The target is bacterial methylglyoxal synthase.

Target sequence: MIALIAHDKKKLDLALFVQKHADFFRLVPCVATYSTGQILRDKVGIQVEQVAHGPDGGDLIIGGRIAMGQVQAVIFFRDPLTAQPHEPDVSALLRVCDVHNIPLATNLGTAEAIVDWMKEQLGQE

Starting nanobody, numbered sequentially along the chain: QVQLVESGGGVVQTGDSLMLSCTVSGHTSDIYALGWFRQTPRKQREFVAAILGRIDKTIYGNSVKGRFTVSRDNAKNMVYLRMNSLKPEDTAVYFCAVMVPFKLPVKDPDNYDYWGQGTQVTVSS

Co-folded model of the target and the binder:
């Protein structure tokens, strides 16, 4: 599955990105933190599994899925300028991506590159 | 457990059409993709076609695109490969396979978890 996560100030940016690539995101299983998933369902109309809110352990749930080998890529639009109440959970998620060699995008430029790579892996031209 | 049985192989002439069938039985609810591969004595298994279970998206190998059609009948748990305009180069053992958890790349045979026994297709000059 593909994990889709955004901090509050980045949720619109993520929704616009997913909408730009909506044909791709309809082909693959997606998982998101609760509020992020709700925006993606409502604004973009993709199917997405929603887990808990990020501050309520949603990032840790996604981290667990990564550790179990269930996640092929993570797109996580972070707000680097605002302290987060769950910073340890965010750091743990980033670390788990590194440990399991999971492609991770924390910004739009990297997310575009990862989506292009995933389209090629699906056998789409 | 998923069990796959191919049928419909045989000997045909150049330019003929042939349809292969694959019966899929067992625990089928978690299948992400159903694929067809082929193998000749001198080569690795070559990707032929797949159908992605979420929205019935079809994907074809370059050598068969425009000539072959993959389809399925969910009520009968059957997957079909219609092969038109057959050439001697299409001579191979054809395998049906299923991908249970979502994996990339879709064209990689190592990402398919269950395989049929294979059926021989021979195209005479």
């Amino acid at each position: 599955m593909i994990a889709l996560i955004a901090h509050d100030k980045k949720k619109l940016d993520l929704a616009l990105f997913v909408q730009k690539h909506a044909d791709f995101f309809r082909l693959v299983p997606c998982v998101a933190t609760y509020s992020t998933g709700q925006i993606l369902r409502d604004k973009v109309g993709i199917q997405v599994e929603q887990v808990a809110h990020g501050p309520d352990g949603g990032d840790l749930i996604i981290g667990g899925r990564i550790a179990m080998g269930q996640v092929q890529a993570v797109i996580f639009f972070r707000d680097p300028l605002t302290a987060q109440p769950h910073e340890p959970d965010v750091s743990a998620l980033l670390r788990v991506c590194d440990v399991h060699n999971i492609p991770l995008a924390t910004n739009l430029g990297t997310a575009e590159a990862i989506v292009d790579w995933m389209k090629e892996q699906l056998g789409q031209e | 457990q998923v069990q796959l049985v191919e049928s419909g192989g045989g000997v045909v002439q150049t330019g003929d059409s042939l349809m292969l069938s694959c019966t899929v039985s067992g625990h089928t609810s978690d299948i992400y993709a159903l694929g067809w591969f082929r193998q000749t004595p001198r080569k690795q298994r070559e990707f032929v076609a797949a159908i992605l279970g979420r929205i019935d998206k079809t994907i074809y190998g370059n050598s068969v695109k425009g000539r072959f059609t993959v389809s399925r009948d969910n009520a009968k748990n059957m997957v079909y490969l219609r092969m038109n305009s057959l050439k001697p180069e299409d001579t191979a053992v054809y395998f049906c396979a299923v991908m249970v958890p979502f994996k990339l790349p879709v064209k990689d045979p190592d990402n398919y978890d269950y395989w049929g026994q294979g059926t021989q297709v021979t195209v005479s000059s």

All structures and outcomes here come from computed models of the interface and their scores, with no affinity measured.

What does Y32D+F102W do to the starting binder? Its Y32, in CDR1, hydrogen-bonds to the backbone of target L27 and rests against P29, while its F102, in CDR3, lies among target I2, V28, P29 and Q72. The pair is predicted to impair binding, and the variant cannot be placed reliably on the target. Aspartate may be too short and charged for this largely nonpolar patch, or tryptophan too bulky, but the step cannot separate the two. The starting design remains the parent, the best so far, on which the next edit is made.

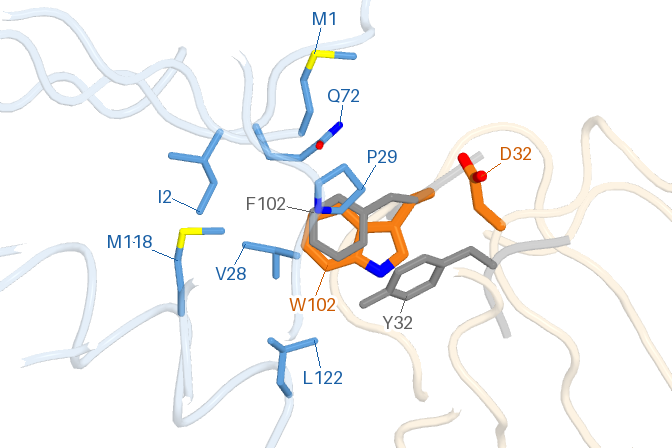
The Y32D+F102W close-up shows old side chains in gray, new ones in orange and target residues in blue, including I2, V28, P29 and Q72. In every panel, a dashed line is a polar contact in that particular model; the description keeps to bonds found in a majority of the models.

How does I59M fare? Binder I59, in CDR2, only grazes target L122. The variant is inferior by the score and has no dependable binding geometry. So light a contact does little to explain the loss, though isoleucine's branched shape may help support this part of the binder.

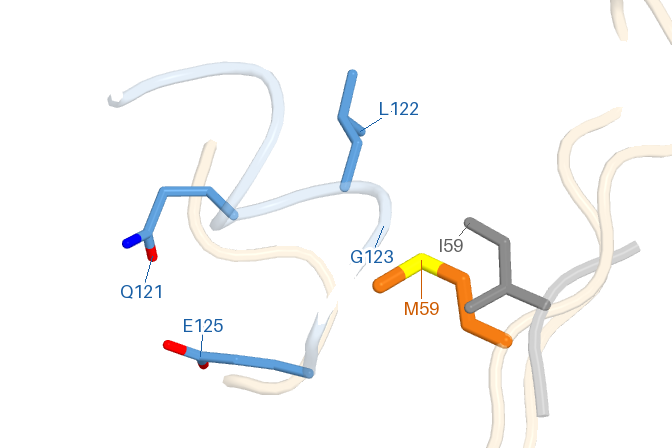
I59M is shown with target Q121, L122, G123 and E125.

What happens with V106N? In the binder's CDR3, V106 makes a backbone-to-backbone hydrogen bond with target Q121 and leans its side chain on L122. The edit is expected to reduce affinity, and the model no longer settles on a clear complex. Asparagine could in principle keep the backbone bond, so the likelier problem is a polar amide beside the target's leucine.

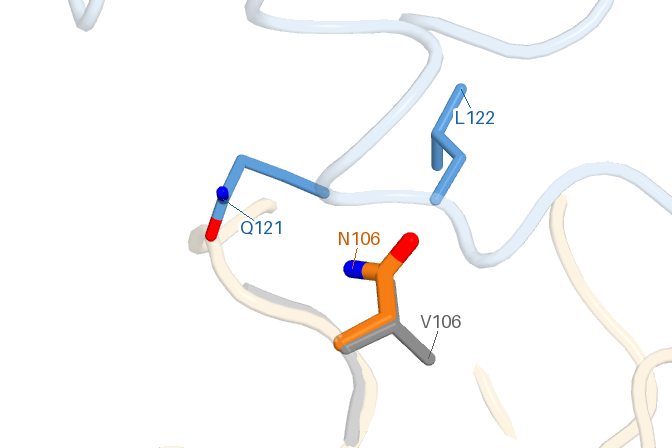
V106N is shown beside target Q121 and L122.

And L104P, in the same loop? Binder L104 sits against M118, Q121 and L122, on a helix near the end of the target chain. This variant is predicted to bind worse, with its placement left uncertain. Proline lacks leucine's reach and also constrains the backbone, and either could disturb the fit against the helix.

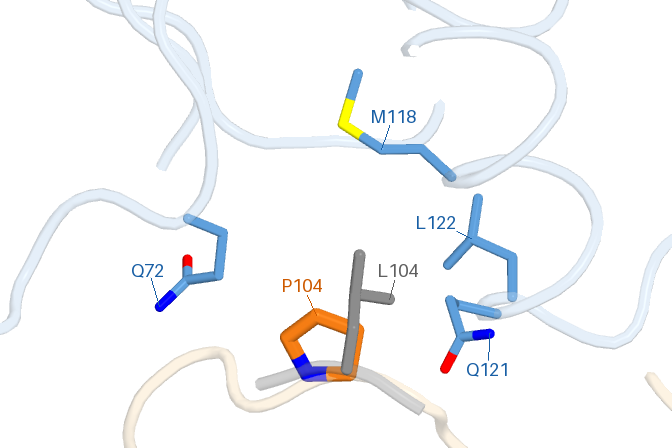
The L104P variant is laid onto the parent's pose, with target Q72, M118, Q121 and L122.

What about L104G? This takes away the binder side chain that meets target M118, Q121 and L122. It is predicted to destabilize the complex, and no trustworthy arrangement emerges. Flexible glycine and rigid proline both give up leucine's nonpolar bulk, which suggests that the side chain itself matters. The parent keeps L104.

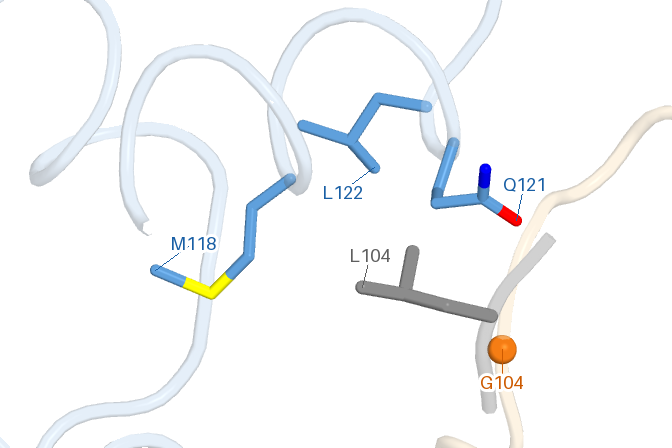
The L104G variant is overlaid on the parent's pose near target M118, Q121 and L122.

How does V106L compare with the parent? It adds a carbon to the binder valine that touches target L122 and pairs its backbone with Q121. The edit is predicted to improve binding greatly. L106 keeps both interactions, and binder I59 now reaches target G123. Leucine probably covers L122 more fully while staying nonpolar, as asparagine did not, and may seat the binder better against the end of the helix. V106L is carried forward.

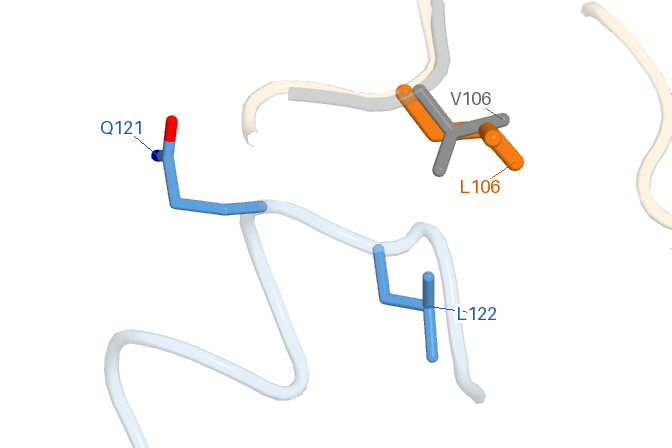
V106L is shown with target Q121 and L122.

What comes of T58Q+Y112W? Neither binder T58, in CDR2, nor Y112, in CDR3, has a lasting contact with the target. The double edit is superior by the score. The new side chains also make no steady contact, but binder R54 gains a hydrogen bond to the backbone of target R26. An indirect effect on loop shape is plausible, although neither edit can be credited alone. Both join the parent.

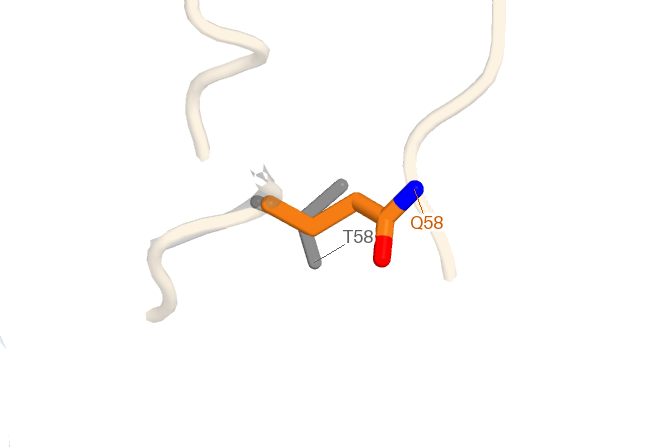
T58Q is shown, with no target residue close enough to be drawn.

What is the effect of G53V? Binder G53 lies in CDR2 and makes no consistent target contact. The variant is predicted to bind much worse. V53 gains no contact, and its neighbors lose some: binder L52 parts from target L122, and binder R54 from target V28. Glycine probably allows a backbone shape or a tight fit that branched valine cannot, so a residue can matter without touching the target.

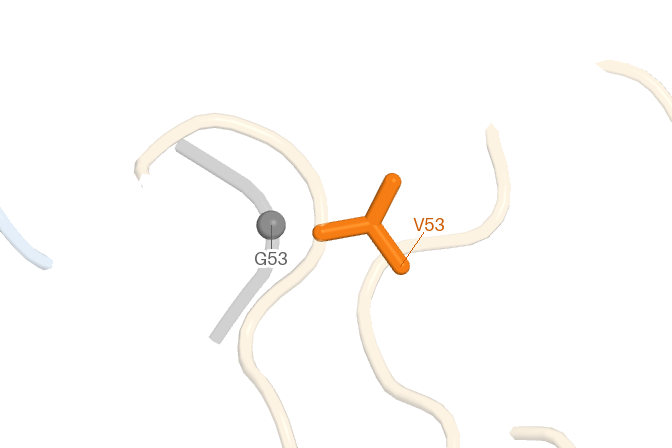
G53V is shown without target residues, none being near enough to draw.

Where does L106Q lead? The parent's L106 lies against target L122 and shares a backbone hydrogen bond with Q121. A large drop in affinity is expected, and the model finds no convincing way to dock the variant. Glutamine is close to leucine in size but polar. Together with the asparagine result, this suggests that the position needs a hydrophobic side chain, so L106 stays.

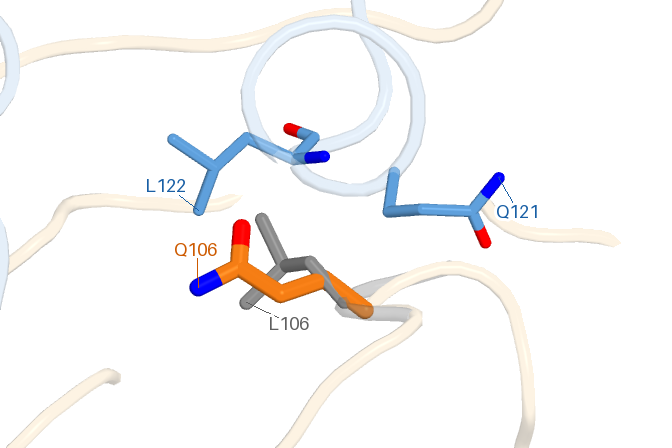
L106Q is shown next to target Q121 and L122.

What does L52R+L104Y do? Binder L52, in CDR2, touches target L27 and L122, while binder L104 meets M118, Q121 and L122. The combination is far inferior by the score, and its position on the target is unresolved. Arginine brings a charge between two target leucines, and tyrosine brings a large ring against the helix. Either or both could be responsible.

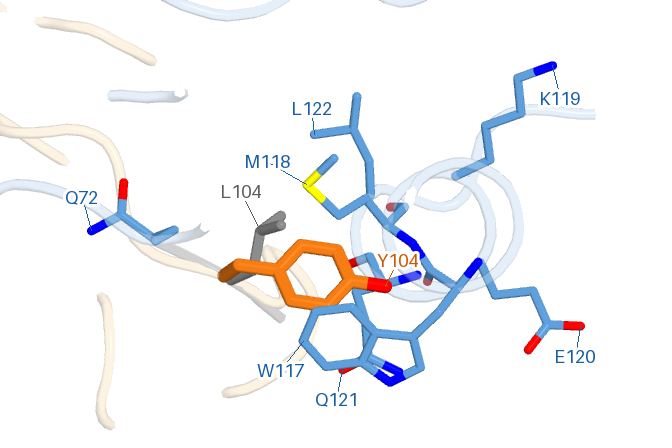
L104Y is shown with the variant laid onto the parent's pose, near target Q72, M118, Q121 and L122.

How does the binder respond to I55G? Its I55, in CDR2, rests on target L27. The edit is predicted to stabilize the complex. G55 has no steady target contact, but neighboring binder R54 trades its hydrogen bond to the target's R26 backbone for one to the V28 backbone. Glycine may let the loop turn so that the arginine sits better, outweighing the lost nonpolar contact. I55G becomes part of the parent.

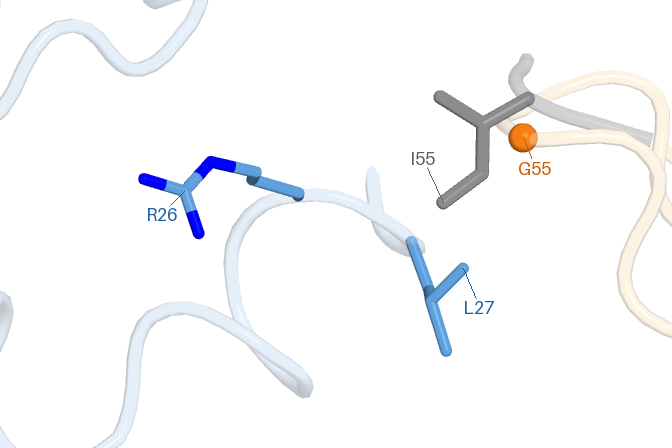
I55G is shown with target R26 and L27.

What follows from F102V? The ring of binder F102 spans target I2, V28, P29 and Q72. The edit is predicted to impair binding severely. V102 reaches only P29, binder R54 loses its bond to the target's V28 backbone, and binder L104 leaves target M118, although binder L52 picks up target L27. Valine appears too small to fill the site, and the vacancy seems to unsettle both CDR2 and CDR3.

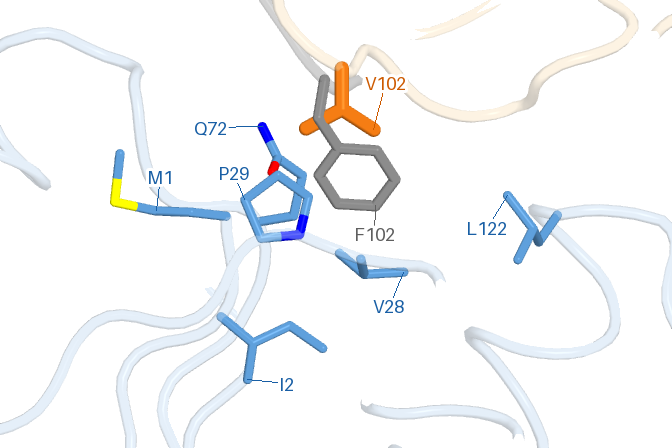
F102V is shown among target residues including I2, V28, P29 and Q72.

What about Y32I? Binder Y32 combines contact with target P29 and a hydrogen bond to the L27 backbone. The change is expected to reduce affinity sharply. I32 still touches P29 but has no hydroxyl to make the bond, and binder F102 shifts from target I2 toward L122. Tyrosine probably supplies both a polar anchor and a ring that helps position F102, so nonpolar contact alone seems insufficient.

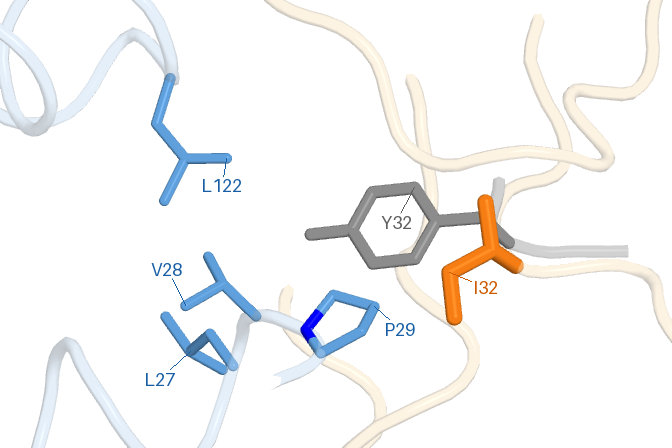
Y32I is shown with target L27, V28, P29 and L122.

How does L104M fare? In the current parent, binder L104 contacts target M118, Q121 and L122, and its backbone hydrogen-bonds to Q72. The variant is predicted to bind worse. M104 touches Q72, M118 and Q121, but loses L122 and the hydrogen bond. Since methionine is also nonpolar and similar in size, leucine's branched shape seems to be what suits this site.

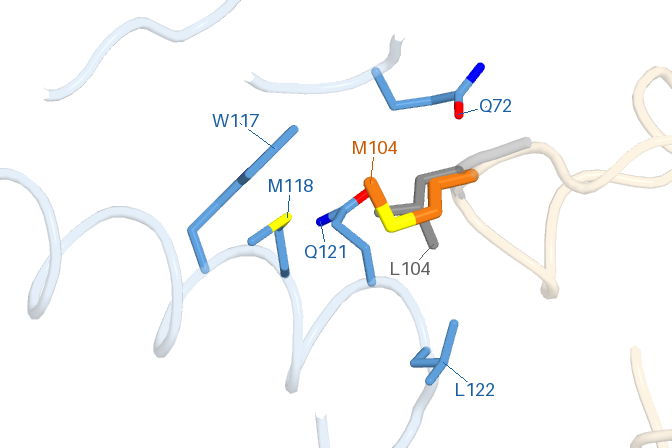
L104M is shown with target Q72, W117, M118, Q121 and L122.

What does I59L change? Binder I59 now lies against target G123, in the tail just past the helix. By the score, the leucine variant is inferior. L59 touches target L122 in place of G123. Both leucine and methionine lack isoleucine's branch next to the backbone, which may be what holds this part of the binder in position.

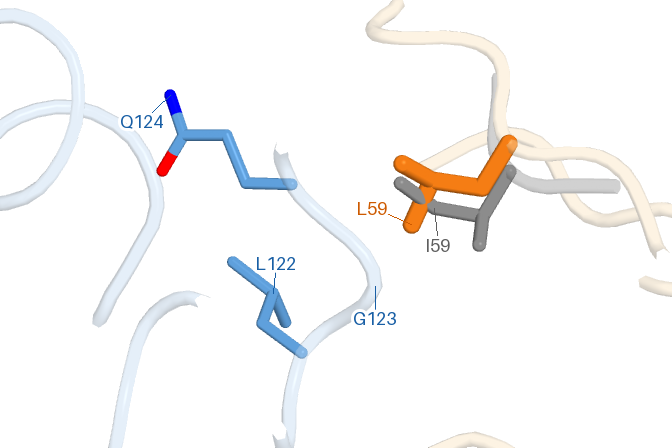
I59L is shown beside target L122, G123 and Q124.

What happens with R54I+F102Y? Binder R54 runs along target L27, V28 and P29 and hydrogen-bonds to the V28 backbone, while binder F102 sits among I2, V28, P29 and Q72. The pair is predicted to destabilize the complex greatly, leaving no reliable model of it. Isoleucine lacks arginine's reach and side-chain hydrogen bonding, and tyrosine adds a hydroxyl to a mostly nonpolar site. Their separate effects are unknown, and neither edit is kept.

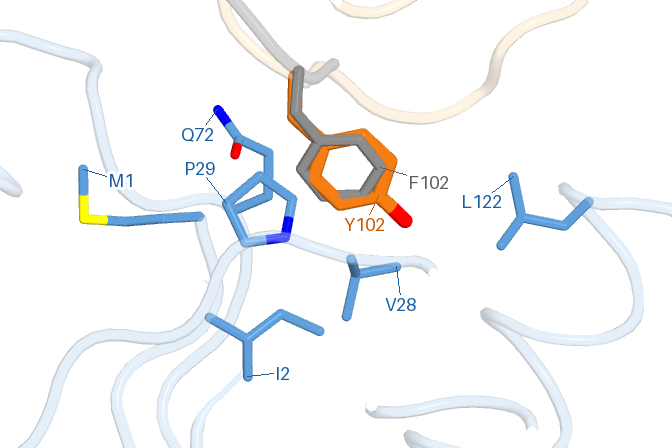
F102Y is shown with target residues including I2, V28, P29 and Q72.

The best design overall carries I55G+T58Q+V106L+Y112W. It is far superior to the start by the score, and its interface is predicted with confidence.

Final sequence: QVQLVESGGGVVQTGDSLMLSCTVSGHTSDIYALGWFRQTPRKQREFVAAILGRGDKQIYGNSVKGRFTVSRDNAKNMVYLRMNSLKPEDTAVYFCAVMVPFKLPLKDPDNWDYWGQGTQVTVSS

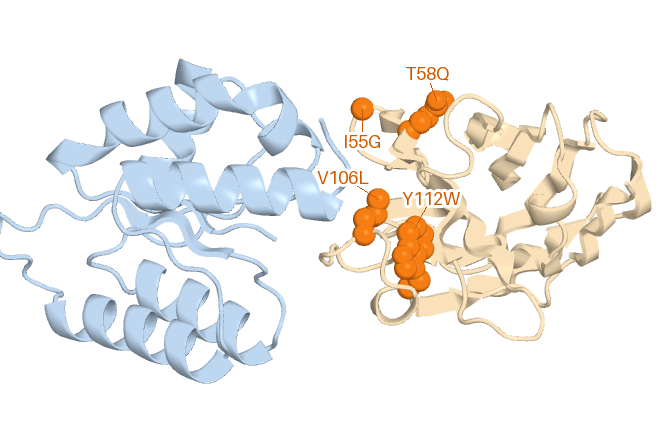
The whole final complex is shown with the target in pale blue, the binder in pale orange and the side chains that differ from the start as orange spheres.

What, then, does this target want from a binder? The predictions favor nonpolar contact across two neighboring patches, secured by hydrogen bonds to the target's backbone. At the patch around target I2, L27, V28 and P29, they favor phenylalanine at binder 102 to fill the site and tyrosine at binder 32 to supply a ring and a hydroxyl. Binder R54 adds a long side chain that bonds to the target's V28 backbone, though it was only edited as part of a pair, and the untested binder K57 lies against target L27.

At the helix bearing target M118, Q121 and L122, the predictions favor leucines at binder 104 and 106, whose backbones bond to target Q72 and Q121 respectively. Binder L52 and P105 add to this contact, and isoleucine is preferred at binder 59, beside target G123. Glycines at binder 53 and 55 are favored, probably for the loop shape they allow, and Q58 and W112 are supported only as a pair.

The models argue against polar amides at binder 106, a small side chain at 102, losing the tyrosine at 32 and adding bulk at 53. Even conservative nonpolar swaps at 59 and 104 are predicted to impair binding, so shape appears to matter here as well as hydrophobicity.